Designing an antibody Fv against a WXG100 protein

The target is a WXG100 family type VII secretion target from Segatella copri. The site is a helical surface that mixes nonpolar side chains with glutamines and acidic residues.

Target sequence: MANDSSMLNIDMVEQFGKNIANVSAQTLEIFSRLGQQLQTVNSVWNDDNYDNFQDNFEHNIMKKIQEVSAEMELFSDYIKKQCEIQRMYKANKYR

Starting Fv: VH: QVQLVQSGAEVKKPGASVKVSCKASGYTDLFAIMNWVRQATGQGLEWMGGMLPHAGTTGYAQKFQGRVTMTTNTAISTAYMELSSLRSEDTAVYYCVRISVFYSSSSGGNASVPWGQGTLVTVSS VL: QSVLTQPPSASGTPGQRVTISCSGSSSNIGSKDVSWYQQLPGTAPKLLIYSNKKRPSGVPDRFSGSKSGTSASLAIGGLQSEDEADYYCAAWDPSSLYLYVFGGGTRLTVL

Predicted starting complex, target first:
Amino acid sequence: MANDSSMLNIDMVEQFGKNIANVSAQTLEIFSRLGQQLQTVNSVWNDDNYDNFQDNFEHNIMKKIQEVSAEMELFSDYIKKQCEIQRMYKANKYR
Amino acid sequence: QVQLVQSGAEVKKPGASVKVSCKASGYTDLFAIMNWVRQATGQGLEWMGGMLPHAGTTGYAQKFQGRVTMTTNTAISTAYMELSSLRSEDTAVYYCVRISVFYSSSSGGNASVPWGQGTLVTVSS
Amino acid sequence: QSVLTQPPSASGTPGQRVTISCSGSSSNIGSKDVSWYQQLPGTAPKLLIYSNKKRPSGVPDRFSGSKSGTSASLAIGGLQSEDEADYYCAAWDPSSLYLYVFGGGTRLTVL
Repeated sequence: MANDSSMLNIDMVEQFGKNIANVSAQTLEIFSRLGQQLQTVNSVWNDDNYDNFQDNFEHNIMKKIQEVSAEMELFSDYIKKQCEIQRMYKANKYR
Repeated sequence: QVQLVQSGAEVKKPGASVKVSCKASGYTDLFAIMNWVRQATGQGLEWMGGMLPHAGTTGYAQKFQGRVTMTTNTAISTAYMELSSLRSEDTAVYYCVRISVFYSSSSGGNASVPWGQGTLVTVSS
Repeated sequence: QSVLTQPPSASGTPGQRVTISCSGSSSNIGSKDVSWYQQLPGTAPKLLIYSNKKRPSGVPDRFSGSKSGTSASLAIGGLQSEDEADYYCAAWDPSSLYLYVFGGGTRLTVL
């Protein structure tokens, strides 16, 4: 009866998707605090070399973290949708 | 280009609540904080609070702590500000504004701080 | 009282250079970047200067910003009648990731 399930534990898979979303959220908050600290560095280092450093740091670190976080949200959304589909499939199977 | 479109004007009685929406369109910066700022007629800008939408964390101005709630529905790119226990001095234009803790200016100097068009909330008996 | 202090008004004639000051503390302007916003009558504010001195695309180079210690300044060169607006300085406050402070605003009149 349950031998044809492609997702044996929907709740466990759903929880992993939620964990991905939580890690993404924490990552965004941690790096936002780092961005605030960069402004404090600007208060004691404020020449063209700092401006170049800031631009490179934002481009090479902050932008990449944003891209990683966006991909993690896509994976979380995918898992959520797969869990919804599996629940609907199992509900229809008993009808 | 990011655009912020807010819900329409509201008229409320003292003691009621109001919930203003702010829908973002275009590219979204995940590090941008959605802020709410109000302005009474002839007065300056007053920051009410902010939220990092994809982290779900908030910070409120002390003046509004306990009366304001900020939420988001990231699936439809919409932020909400709810202000309860309204008083006549809450009559103002309410703006949403996305303010980043850093600017992505390194990619071409194209920093952007989009503001919504404003929502007039009138509190009168 | 606003946390950031601005003169309530300023004026100039077309072609002049006008400076608007913004005074804060070591905890805001002294340690965080300053932004400037322009608000034309009946409209929402818009970003004029970010990161103390940088201009977003589309802002004329006659607008410039600077910061020294706990004070910031907006300068408008070649003043034009369309510059008649309210101007606000703003900065993050270090006590919270989300805390943002505005100046009281300066109403610029072009005579």

Every structure and binding effect described here is computed rather than measured. Binder residues are marked heavy or light, and unmarked residues are the target's. Numbering runs sequentially along each chain, without an antibody scheme.

At the start, heavy L30 and heavy F31 in CDR-H1 lie against the surface around L28 and Q66. CDR-H2 reaches A25, E29 and E73, CDR-H3 meets E58 and M62, and the light chain covers Q36, Q39 and T40. Each step edits the best design so far, called the baseline, and is compared with it.

Step 1. Here is the call for heavy L30F: predicted binding is up. Phenylalanine keeps leucine's contacts with L28, Q66 and A70 and its backbone hydrogen bond to Q66, and also reaches S69. Nearby, Q66 trades a hydrogen bond with heavy Y27 for one with the heavy T28 backbone. The broad ring probably covers this patch more fully. The edit enters the baseline.

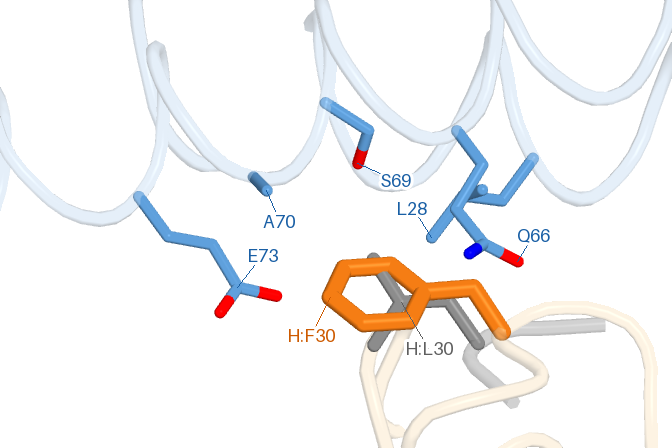
Heavy L30F beside L28, Q66, S69 and A70, with the old side chain gray, the new one orange and target residues blue. The close-ups each come from a single predicted structure, whose polar contacts are dashed; some don't hold up in repeat predictions, and the text doesn't count them.

Step 2. Following heavy F30L and heavy F31I, the modelled complex shows impaired binding. Leucine keeps the partners of heavy F30, but isoleucine loses the ring's contacts with target F31, S32, M62 and I65, meeting only L28 and Q66. That loss plausibly matters, although the pair also undoes the previous gain. Neither edit is kept.

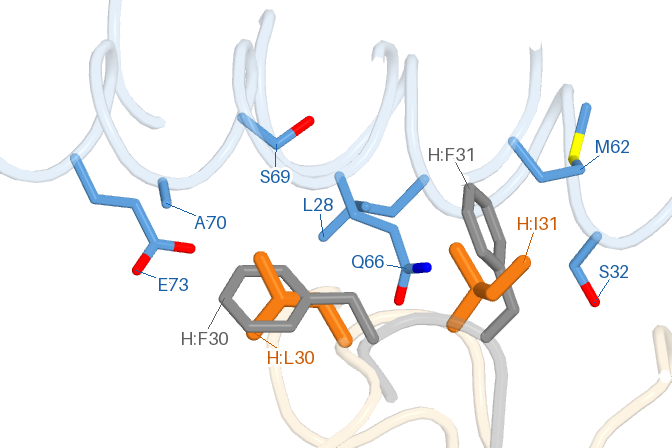
Heavy F30L and heavy F31I near L28, S32, M62 and Q66.

Step 3. A note on heavy T28E with light D33N: the pair improves predicted affinity. Heavy E28 keeps the backbone hydrogen bond to Q66, light N33 engages Q39 and N42 as aspartate does, and light K32 gains contact with Q39. These small differences neither explain the gain well nor say which edit supplies it. Both join the baseline.

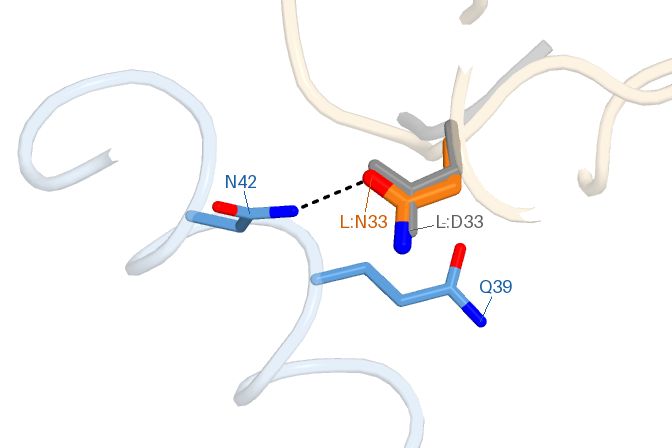
Light D33N with Q39 and N42.

Step 4. The combination of heavy A55F and light N33K is predicted to hurt binding badly. In the baseline, the small alanine sits against A25 and L28, and the asparagine bonds to Q39 and N42. The variant cannot be placed reliably on the target, so crowding by either larger side chain is only a guess. The baseline stands.

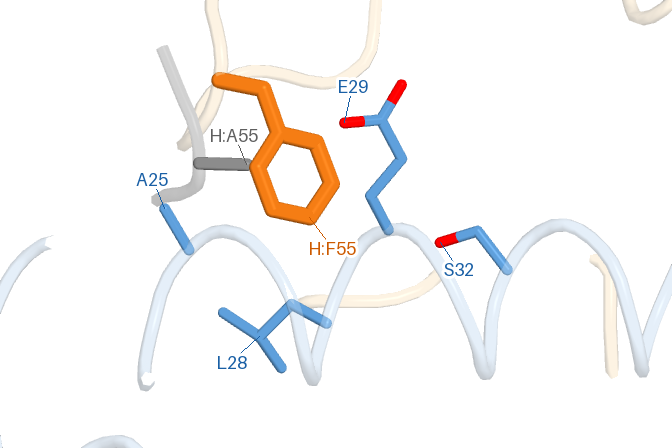
Heavy A55F with A25, L28, E29 and S32.

Step 5. The heavy Y103F variant is expected to leave this binder about as able to bind the target. Either ring only grazes E58, suggesting that the hydroxyl of this CDR-H3 tyrosine contributes little. Light K32 loses its Q39 contact at no evident cost. Tyrosine stays.

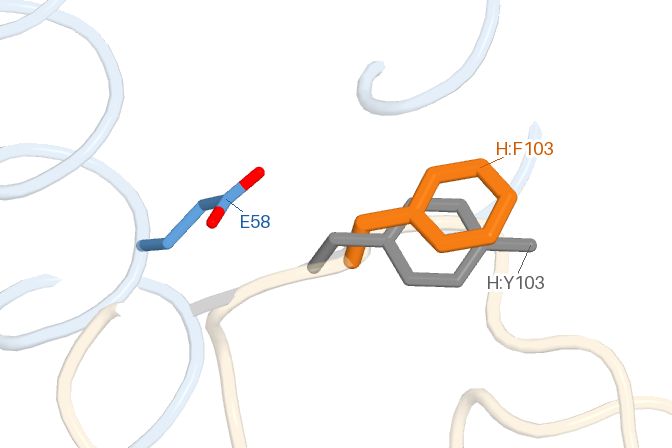
Heavy Y103F beside E58.

Step 6. The call for heavy F30Y, heavy F102L and light S31T is that computed binding is up. Tyrosine preserves the contacts of heavy F30. Heavy L102 holds E58 and M62 but gives up G35. Light T31 keeps the backbone-to-backbone bond with T40 and exchanges another hydrogen bond there for packing, as suits its added methyl group. Elsewhere, heavy Y103 gains Q39 and heavy F31 loses Q66. No edit can be credited alone, and all three are carried forward.

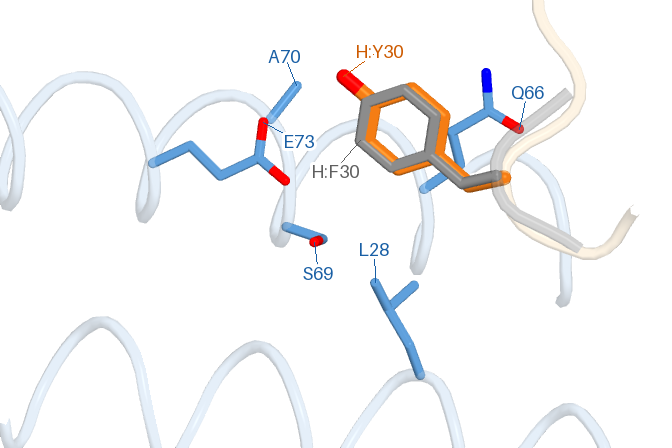
Heavy F30Y among L28, Q66, S69 and A70.

Step 7. Following heavy H54R, the complex shows essentially unchanged predicted binding. Histidine touches and hydrogen-bonds to E73, whereas arginine forms a salt bridge with it and reaches L28, which heavy A55 lets go. The charge pair may merely replace what is lost, so a new salt bridge need not mean a gain. Histidine stays.

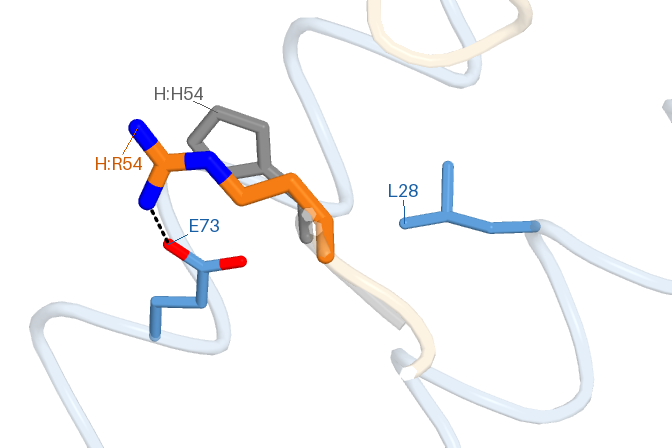
Heavy H54R with L28 and E73.

Step 8. A note on heavy L102I: it leaves computed affinity about where it is. Both isomers rest against E58 and M62, so this spot seems to accept a medium-sized nonpolar side chain with either branching. The baseline keeps leucine.

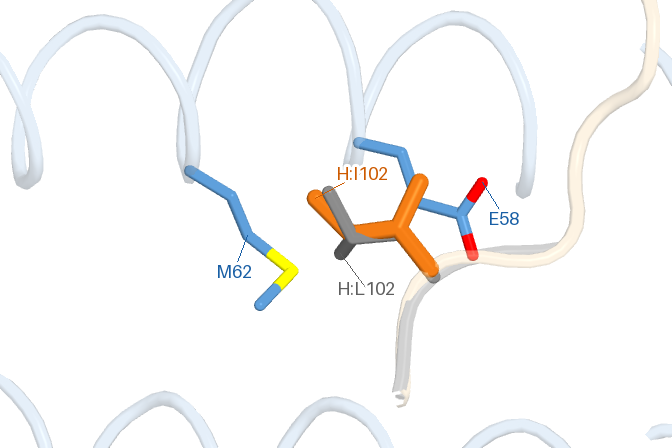
Heavy L102I beside E58 and M62.

Step 9. The change to heavy F31E and heavy H54K severely hurts predicted binding. No trustworthy bound arrangement emerges. In the baseline, heavy F31 nestles among L28, target F31, S32, M62 and I65, while heavy H54 bonds to E73. A carboxylate in that largely nonpolar pocket is the likelier cause, since heavy position 54 tolerates arginine's positive charge, but lysine is not tested alone. Both edits are dropped.

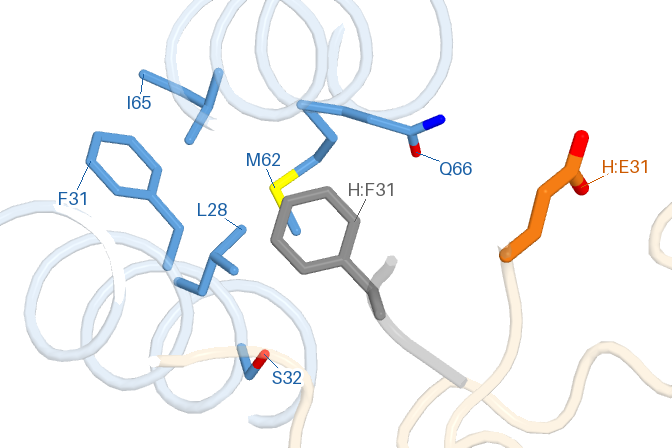
Heavy F31E, laid onto the earlier design's pose, among target L28, F31, M62 and I65.

Step 10. The variant with heavy Y30Q, heavy L52S and heavy S107H is expected to be far less able to bind. Glutamine still touches L28 and Q66 but loses S69, A70 and the backbone bond. Heavy S52 scarcely reaches E29, where leucine rests, and heavy H107 trades serine's hydrogen bond to E58 for a faint touch on D55. Heavy H54 also leaves E73. With all three heavy loops disturbed, the cost may be shared. The baseline is unchanged.

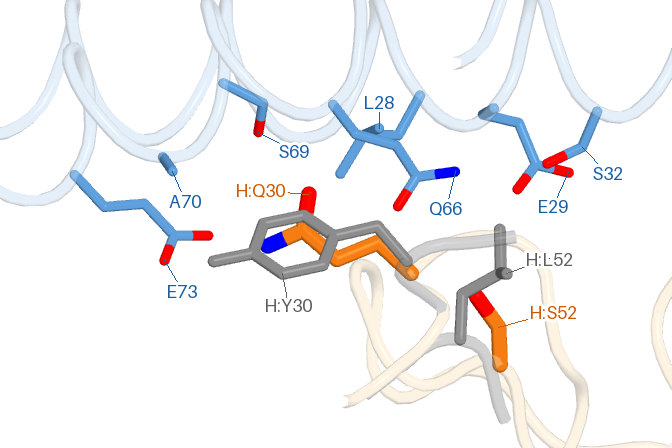
Heavy Y30Q and heavy L52S near L28, E29, Q66, S69 and A70.

Step 11. Here is the call for heavy L52F: modelled binding is down. Leucine contacts E29, and the ring adds L28 and S32. However, heavy A55 loses L28, heavy T57 loses E29 and light L97 loses R33. The extra bulk seems to unsettle its neighbours, outweighing new contacts here and at E73 and K63. Leucine stays.

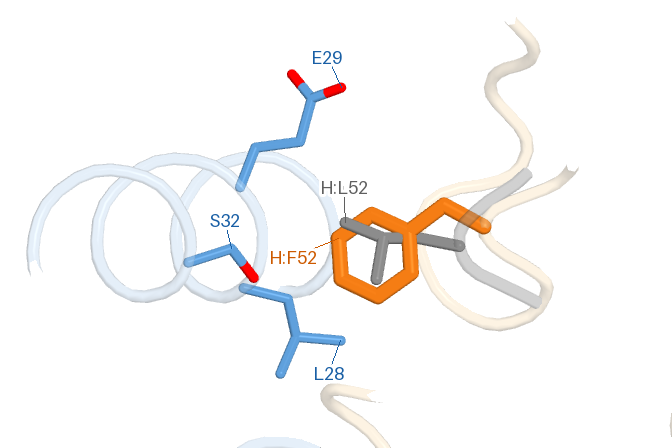
Heavy L52F with L28, E29 and S32.

Step 12. Following heavy Y30H, the complex shows impaired predicted binding. Histidine retains L28, Q66, A70 and the backbone bond, but misses S69. Its smaller, more polar ring probably covers this patch less well than tyrosine's. The edit is dropped.

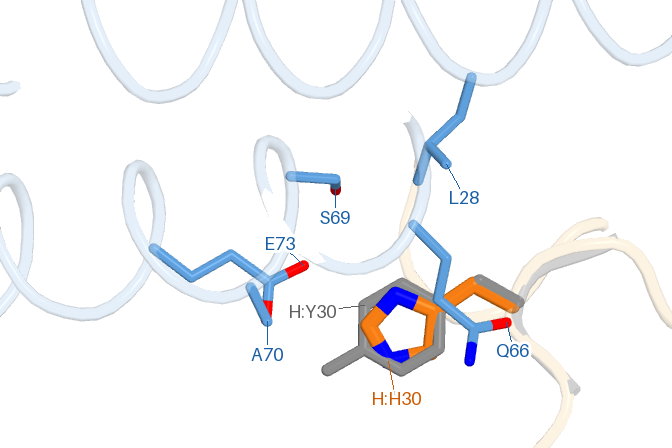
Heavy Y30H among L28, Q66, S69 and A70.

Step 13. A note on heavy A55S with heavy Y103W: the pair leaves predicted affinity roughly as is. Serine keeps A25 but loses L28, and tryptophan keeps the backbone bond to E58 but loses Q39. Heavy S104 picks up Q54, while light T31 sits less snugly on T40. Both positions appear to tolerate conservative edits, though opposing effects could cancel. Neither edit is adopted.

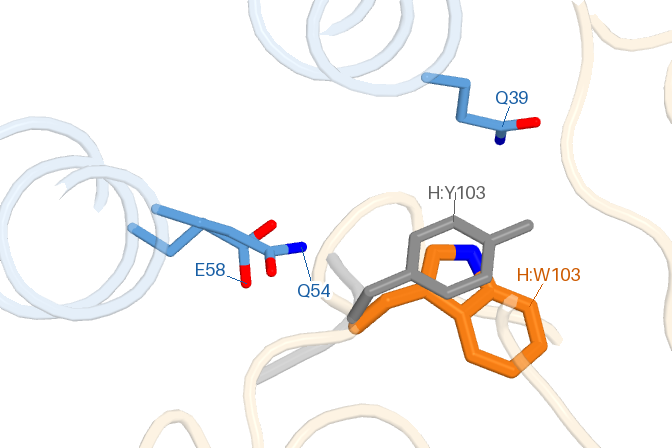
Heavy Y103W with Q39, Q54 and E58.

Step 14. The combination of heavy S104D, light K32M and light Y98R is computed to hurt binding greatly. Heavy S104 bonds to D55 and E58, whereas aspartate finds no lasting partner, plausibly because those acids repel it. Light M32 lies against Q36 and Q39 but lacks lysine's hydrogen bond to the Q36 backbone. Light R98 turns a hydrogen bond with E29 into a salt bridge, while heavy L52 and heavy T57 lose E29. Any of these may contribute, and the baseline stands.

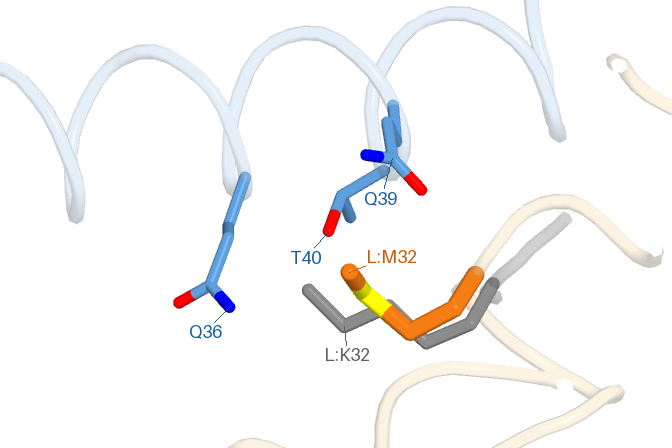
Light K32M with Q36, Q39 and T40.

Step 15. The variant with heavy L52P, heavy A55G and light S96A is predicted to leave the binder much less able to bind. Proline loses E29, and glycine loses L28 and only brushes A25. Light position 96 has no stable target contact before or after. Proline and glycine may reshape CDR-H2, which would fit heavy T57 also losing E29, but their effects are not separated. None of the edits is kept.

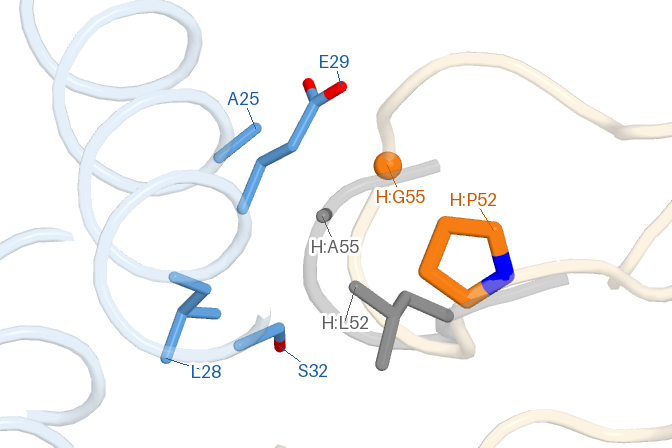
Heavy A55G and heavy L52P near A25, L28, E29 and S32.

The best design is the baseline from step 6, which is predicted to bind far better than the start and has a confidently modelled interface. Relative to the start, it carries heavy T28E, heavy L30Y, heavy F102L, light S31T and light D33N.

Final Fv: VH: QVQLVQSGAEVKKPGASVKVSCKASGYEDYFAIMNWVRQATGQGLEWMGGMLPHAGTTGYAQKFQGRVTMTTNTAISTAYMELSSLRSEDTAVYYCVRISVLYSSSSGGNASVPWGQGTLVTVSS VL: QSVLTQPPSASGTPGQRVTISCSGSSSNIGTKNVSWYQQLPGTAPKLLIYSNKKRPSGVPDRFSGSKSGTSASLAIGGLQSEDEADYYCAAWDPSSLYLYVFGGGTRLTVL

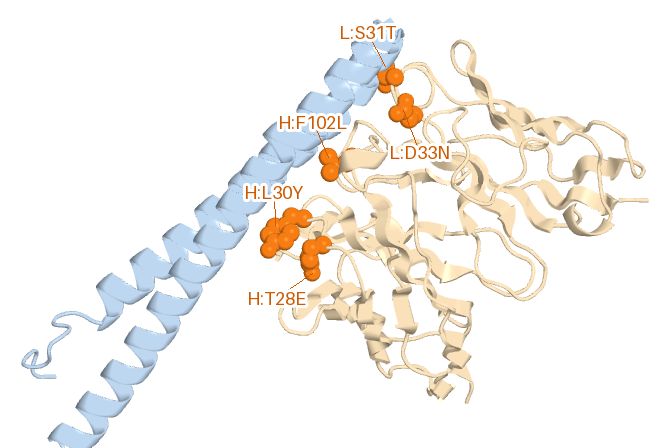
The whole final complex, with the target pale blue, the binder pale orange and side chains that differ from the start as orange spheres.

Against this target, the predictions favor an aromatic pair in CDR-H1: phenylalanine or tyrosine at heavy 30, over L28, Q66, S69 and A70, and phenylalanine at heavy 31, reaching M62 and I65. In CDR-H2 they favor leucine at heavy 52, histidine or arginine at heavy 54 facing E73, and a small side chain such as alanine at heavy 55. In CDR-H3, leucine or isoleucine suits heavy 102, heavy 103 accepts various aromatics, and serines at heavy 104, 106 and 107 supply hydrogen bonds to the acidic D55 and E58 patch. Polar residues at light 31 to 33 engage Q36, Q39 and T40, while light W92 and light L97 rest on Q36 and light Y98 bonds to E29.

The predictions argue against histidine at heavy 30 and a bulky ring at heavy 52. On the less direct evidence of combined edits, they also discourage charge at heavy 31, an acid beside D55, and proline, glycine or added bulk where CDR-H2 lies against A25 and E29.